The target, a STAS/SEC14 domain-containing protein from Hymenobacter, had the sequence: MVSPVAVTDYLLLQHRADLGLVAARWTRPVNSSELRAGYQEMLRYAAGCDACRRWLIDARRRVQVDSRDVHWLTDVFYPTLRQHLHDHTYLAFLIGPHQIDHVRDESLPPLPHTHGDYCSVHQFTDEGEAVRWLVAQR

The starting design, an 85-residue minibinder, had the sequence: QRPRISKELLREYLEILAAGFRKNPKNRVHAEQAEALARRAEAGELTERDRSEARFLWWFFFKRGMDGSEAAERAREIYRAYLAR

Structure prediction before any mutation:
Amino acid sequence: MVSPVAVTDYLLLQHRADLGLVAARWTRPVNSSELRAGYQEMLRYAAGCDACRRWLIDARRRVQVDSRDVHWLTDVFYPTLRQHLHDHTYLAFLIGPHQIDHVRDESLPPLPHTHGDYCSVHQFTDEGEAVRWLVAQR
Amino acid sequence: QRPRISKELLREYLEILAAGFRKNPKNRVHAEQAEALARRAEAGELTERDRSEARFLWWFFFKRGMDGSEAAERAREIYRAYLAR
Repeated sequence: MVSPVAVTDYLLLQHRADLGLVAARWTRPVNSSELRAGYQEMLRYAAGCDACRRWLIDARRRVQVDSRDVHWLTDVFYPTLRQHLHDHTYLAFLIGPHQIDHVRDESLPPLPHTHGDYCSVHQFTDEGEAVRWLVAQR
Repeated sequence: QRPRISKELLREYLEILAAGFRKNPKNRVHAEQAEALARRAEAGELTERDRSEARFLWWFFFKRGMDGSEAAERAREIYRAYLAR
């Protein structure tokens, strides 16, 4: 087991090699610059963890993100995943119950989804369910 | 309460989206995704995952501004009647 690595004061990263996943835990609300830097650090970290393609992203403390940042994720970031990790990536977002209440916001991509051959994205309020979903991929 | 989409309507919808995606090479992956979904849906029973994937492809298609043609209007009608939540 590898101890969590605090990359910044807003993001903790841990490789759970026993489960074949990377856990990324947001520790506070962030601005757009911090959000984008954090996702790029997740990719850098996962690439160094044997190109790990199963990501648990704990966003419960980050709160909701601006739709422009969601579009950056879908338009810019997610398309880079396959090039660095060499196959399809699975992202499980762990969110608070209040965040699930916004399911009808048409400005956000519907969840769960598969985005091209880049990634599949799902959301959960229970960490055990999120881990089970990730471990079941492949 | 929306009626469940038929395989025929889903195929029509996905073919429209795939054709639109193929107009720009940077959307080739999404065109391939739409085409693969159409093949899977024809081969077996439609699943909720298939419907969720179809909804995402519309979101991507619409938000990228591809919805200006008469064919795109048909896809929008199918989406609103059968796939939107």

The site consisted mainly of target residues E106 to Y118, a stretch of loop and strand, together with the helical residues H71, T74 and D75. Helix 2 of the binder met the target between T114 and Y118, while helix 3 ran along the proline-rich loop and reached the target helix. All structures and binding changes described here were computational predictions, not experimental observations. Each variant was compared with its parent, the best design up to that point.

Predicted affinity after the mutation W to H at position 59 stood far below that of the parent. The tryptophan, on binder helix 3, had rested against target H71, T74, L108, P109 and P110 and hydrogen-bonded to the backbone of E106 and L108. The variant could not be placed reliably on the target, suggesting that the smaller ring could not span helix and loop as the indole had.

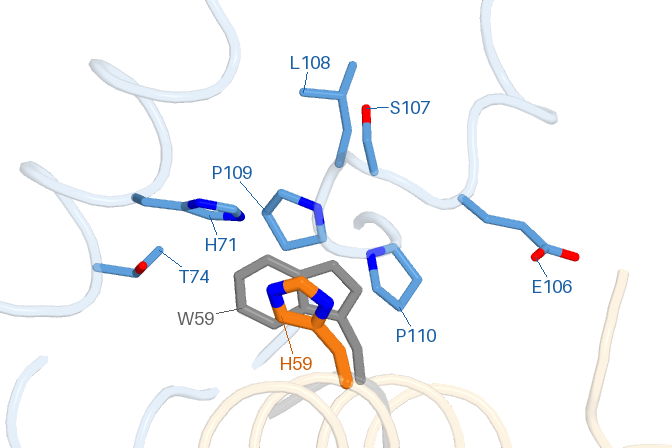
W to H at position 59, laid onto the parent's pose, with the old side chain gray, the new one orange and target H71, T74 and E106 to P110 blue. Here and below, any dashes link polar atoms that lie close in one sampled model; a bond that most other predictions lack is treated as absent in the text.

V to R at position 29 gave a much worse binder in the prediction. The valine on helix 2 had lain against target G116 and Y118, and with arginine no dependable binding mode emerged. A long, charged side chain was probably hard to accommodate where a compact nonpolar one had fitted.

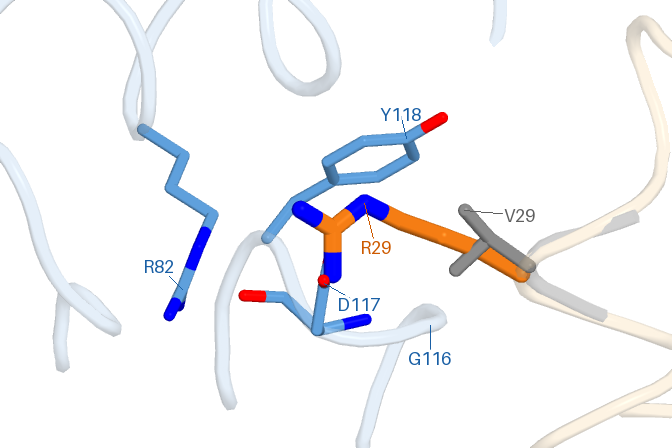
V to R at position 29, laid onto the parent's pose beside target R82, G116, D117 and Y118.

Grafting H to Y at position 30 and W to P at position 59 onto the parent greatly loosened its modelled grip. Binder H30 had both touched and hydrogen-bonded to target H115, and W59 had bridged the target helix and loop. The variant's placement was uncertain. Proline removes the indole and tends to disrupt helices, but its effect could not be separated from that of the tyrosine.

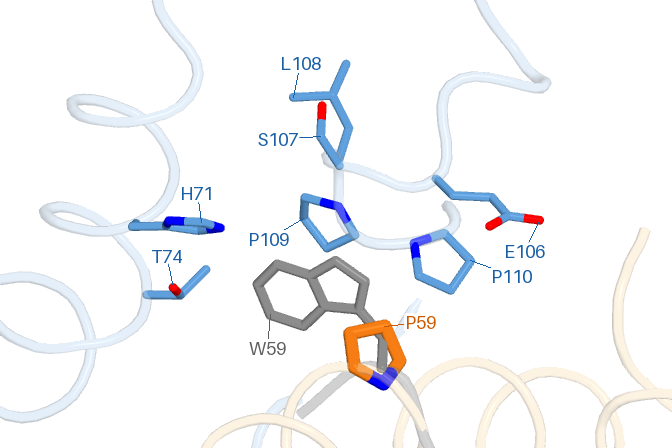
W to P at position 59, laid onto the parent's pose beside target H71, T74 and E106 to P110.

Computed affinity after F to G at position 60 fell far below the parent's. The phenylalanine had only grazed target D75 and H115, so its contacts did not explain why the variant lacked a convincing pose. Glycine may have destabilized helix 3 or removed packing within the binder.

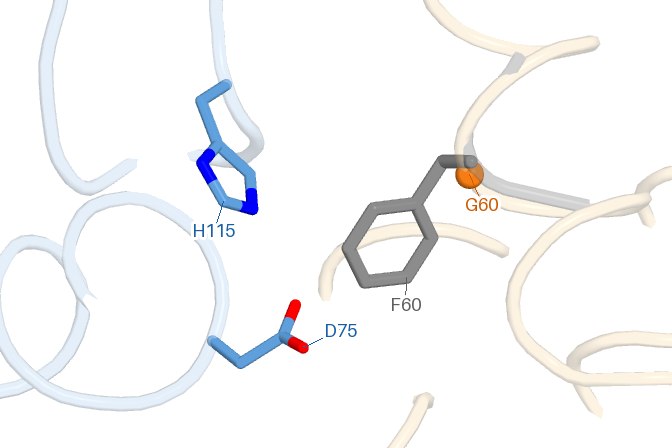
F to G at position 60, laid onto the parent's pose beside target D75 and H115.

V to I at position 29 brought essentially no change in predicted binding. Isoleucine lay against target G116 and Y118 just as valine had. The position evidently tolerated a slightly larger branched, nonpolar side chain without profiting from it, and valine was retained.

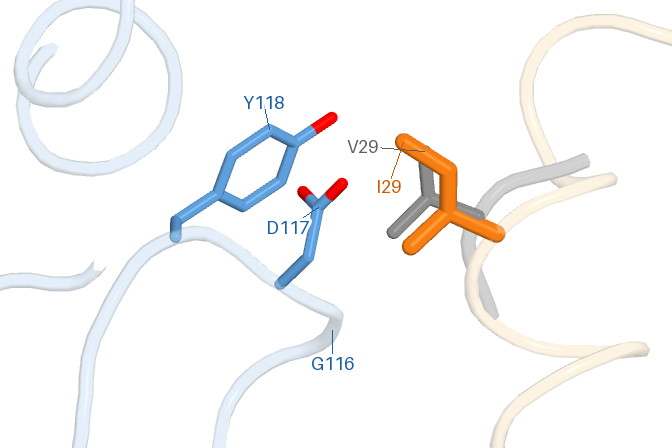
V to I at position 29, with target G116, D117 and Y118.

Introducing S to Y at position 52 sharply weakened the parent's expected hold on the target. The serine on helix 3 had hydrogen-bonded to the backbone of target P112, and the variant found no well-defined pose. Tyrosine also carries a hydroxyl, but on a ring that was probably too bulky for so close an approach.

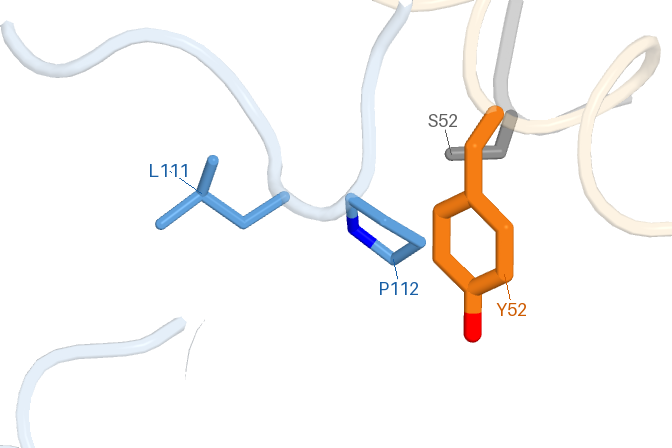
S to Y at position 52, laid onto the parent's pose beside target L111 and P112.

Predicted affinity after R to E at position 49 and E to N at position 53 stood far above that of the parent. On helix 3, R49 had hydrogen-bonded to target T114, while E53 had made no persistent contact. Now binder E49 hydrogen-bonded to target H122, and binder N53 lay against target H113 and bonded to the T114 backbone. Binder K63 also gained a salt bridge to target D75. The pair seemed to engage the target's strands more fully, although neither mutation could be credited alone. This variant became the parent.

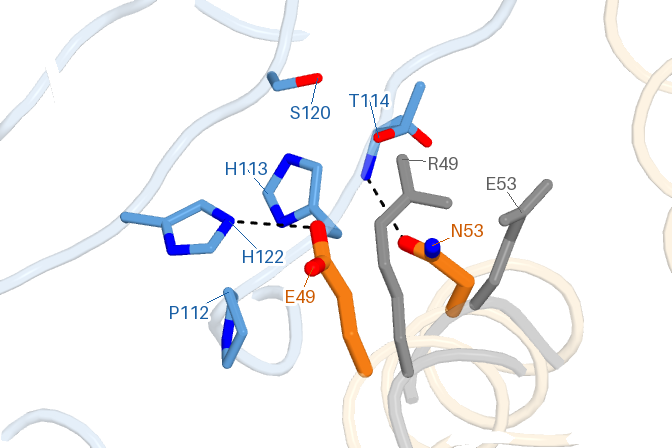
R to E at position 49 and E to N at position 53, with target H113, T114 and H122.

Q to M at position 33 yielded a worse binder by computation. The glutamine on helix 2 had hydrogen-bonded to the backbone of target T114 and G116. Methionine instead leaned on target H115 and G116, and binder H30 lost its packing against H115. Nonpolar contact apparently did not make up for the amide's hydrogen bonds.

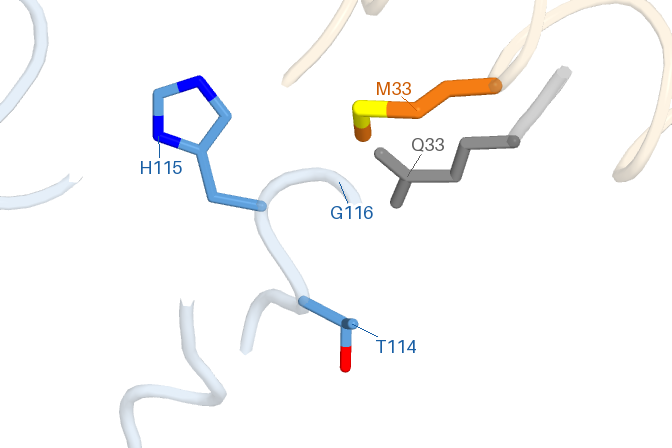
Q to M at position 33, with target T114, H115 and G116.

Grafting F to M at position 60 onto the parent improved its predicted grip. In this parent the phenylalanine rested on target T74, and methionine kept that contact while also reaching target H115. A flexible hydrophobic chain may have fitted better than a rigid ring while supplying the bulk that glycine lacked. The mutation was carried forward.

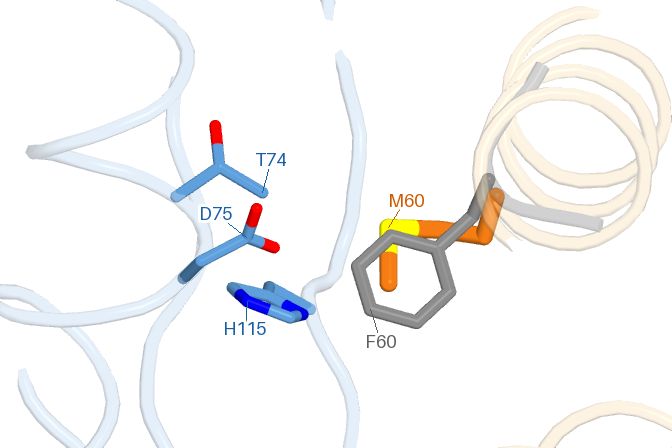
F to M at position 60, with target T74, D75 and H115.

Modelled affinity after Q to T at position 33 lay below that of the parent. Threonine only brushed target G116, probably being too short to reproduce glutamine's backbone hydrogen bonds. Target H115 also lost its hydrogen bond with binder H30 and its packing with binder M60. A new bond from binder W59 to the backbone of target S107 did not appear to compensate.

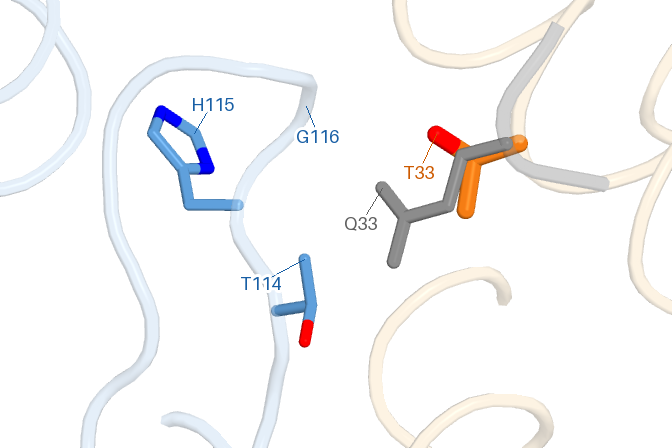
Q to T at position 33, with target T114, H115 and G116.

W to V at position 59, together with A to E at position 84, produced a far worse predicted binder, with no trustworthy pose. The tryptophan had made extensive contact with the target helix and loop, whereas the alanine, in a loop near the binder's C terminus, had scarcely reached target R104. Loss of the indole was the likelier cause, although neither mutation was tested alone.

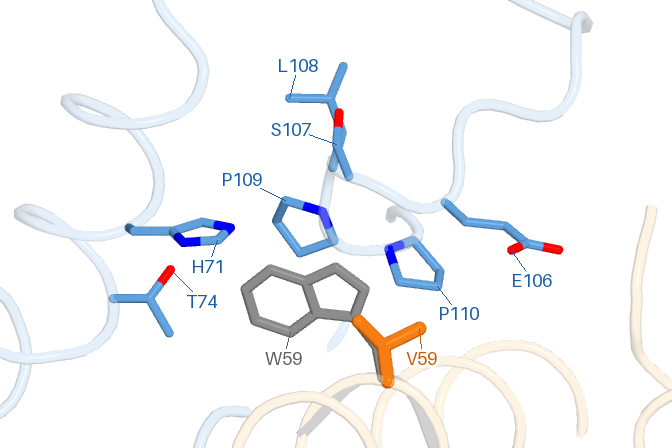
W to V at position 59, laid onto the parent's pose beside target H71, T74 and E106 to P110.

Adding F to K at position 62 tightened the parent's computed grip. The phenylalanine on helix 3 had had no steady partner on the target, but lysine formed a salt bridge with target E106, a pairing of opposite charges that plausibly drove the gain. Hydrogen bonds also appeared from binder W59 to the backbone of target S107 and from binder K63 to target H71. This variant became the parent.

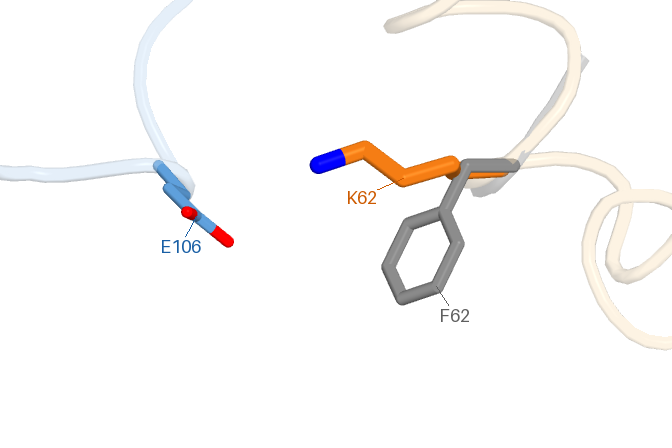
F to K at position 62, with target E106.

Expected affinity after K to R at position 63 stood about level with that of the parent. Arginine preserved lysine's hydrogen bond and packing with target H71 and its salt bridge to target D75. Packing against target T74 was lost, while binder R85 came to rest on target R104. Either cationic side chain seemed to serve, and lysine was kept.

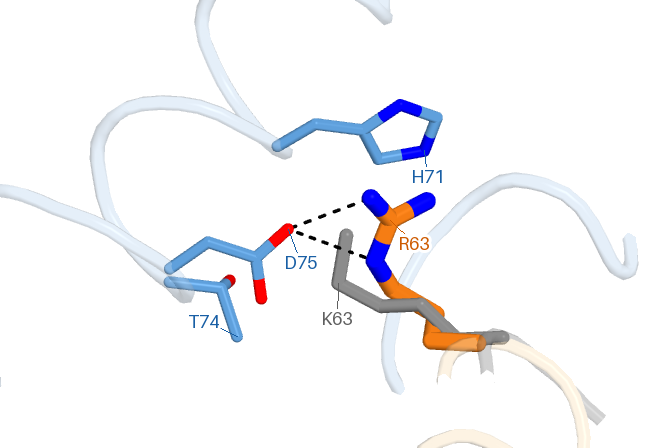
K to R at position 63, with target H71, T74 and D75.

Q to L at position 33 made for a much worse binder in the model. Leucine, whose side chain cannot form hydrogen bonds, gave up glutamine's hold on target T114 and G116 and only skimmed T114. Binder H30 lost its bond to target H115, and binder M60 its packing on target T74, although binder E49 gained contact with target P112. As with methionine and threonine, H30 was disturbed, suggesting that glutamine also helped position its neighbour on helix 2.

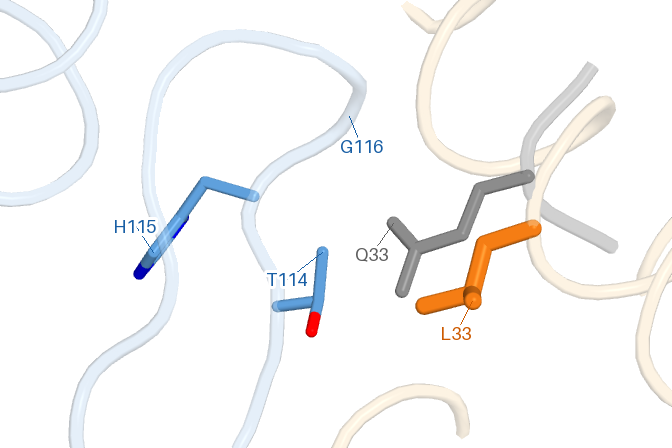
Q to L at position 33, with target T114, H115 and G116.

Grafting H to S at position 30 and W to L at position 59 onto the parent severely loosened its predicted grip, and no reliable complex resulted. Serine lacked the ring that had lain against target H115. Leucine, though hydrophobic, offered neither the indole's broad surface nor a side-chain donor for the target loop's backbone. Either loss could have contributed.

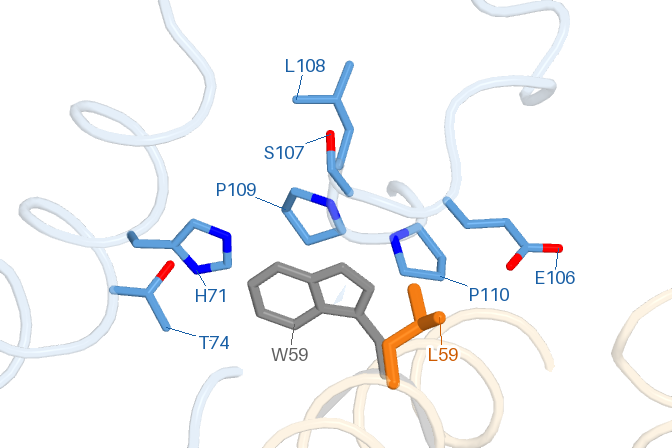
W to L at position 59, laid onto the parent's pose beside target H71, T74 and E106 to P110.

Computed affinity after F to S at position 56 dropped far below the parent's. From helix 3, the phenylalanine had covered target P109, P110, H113, T114 and H115, and without it the binder had no clear placement. Aromatic rings pack well against proline and histidine, and a small polar serine presumably left this central patch unfilled.

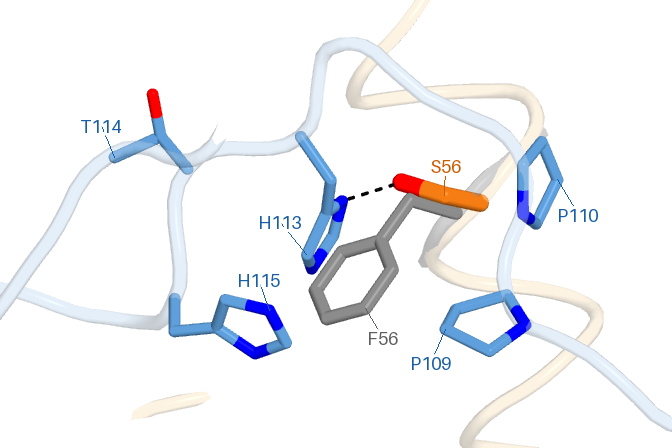
F to S at position 56, with target P109, P110 and H113 to H115.

W to Q at position 59 gave a far worse binder by prediction. No credible pose replaced the one in which tryptophan had joined target H71 and T74 to the loop from E106 to P110. Glutamine can donate hydrogen bonds, as histidine can, so that ability seemed insufficient without the large aromatic surface.

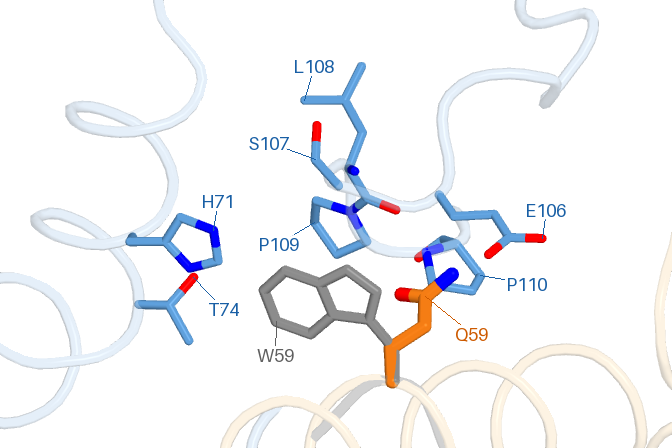
W to Q at position 59, laid onto the parent's pose beside target H71, T74 and E106 to P110.

The best design overall was predicted to bind far better than the start. It combined R to E at position 49, E to N at position 53, F to M at position 60 and F to K at position 62, and its interface was modelled with confidence.

Its sequence was: QRPRISKELLREYLEILAAGFRKNPKNRVHAEQAEALARRAEAGELTEEDRSNARFLWWMFKKRGMDGSEAAERAREIYRAYLAR

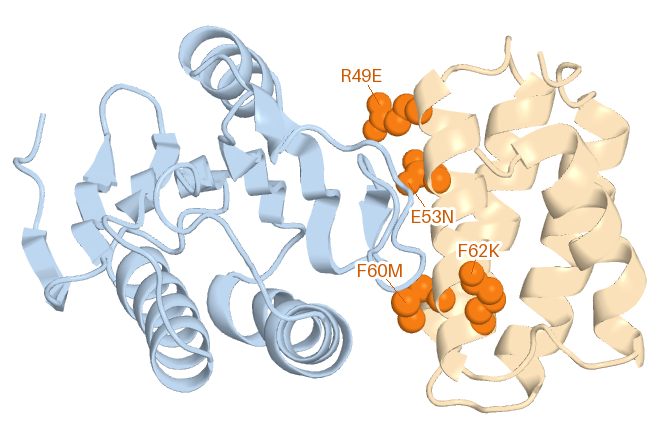
The whole final complex, with the target pale blue, the binder pale orange and the side chains that differ from the start as orange spheres.

Against this target, the predictions favored a binder centred on large aromatic side chains, with W59 between the target helix and the proline-rich loop and F56 between that loop and the strand. Around them they favored a flexible hydrophobic residue at binder position 60, a small residue such as serine at 52, and valine or isoleucine at 29. The target's strands were best met by polar groups: binder Q33 bonding to the backbone, and the E49 and N53 pair reaching target H122 and T114. Binder H30 engaged target H115, although it was never mutated alone. Positive charges suited the acidic parts of the site, with lysine at binder position 62 facing target E106, and lysine or arginine at 63 joining binder R64 at target D75. The predictions disfavored shrinking either central aromatic residue, placing bulky side chains at 29 or 52, introducing glycine at 60, and exchanging the amide at 33 for a shorter or nonpolar side chain.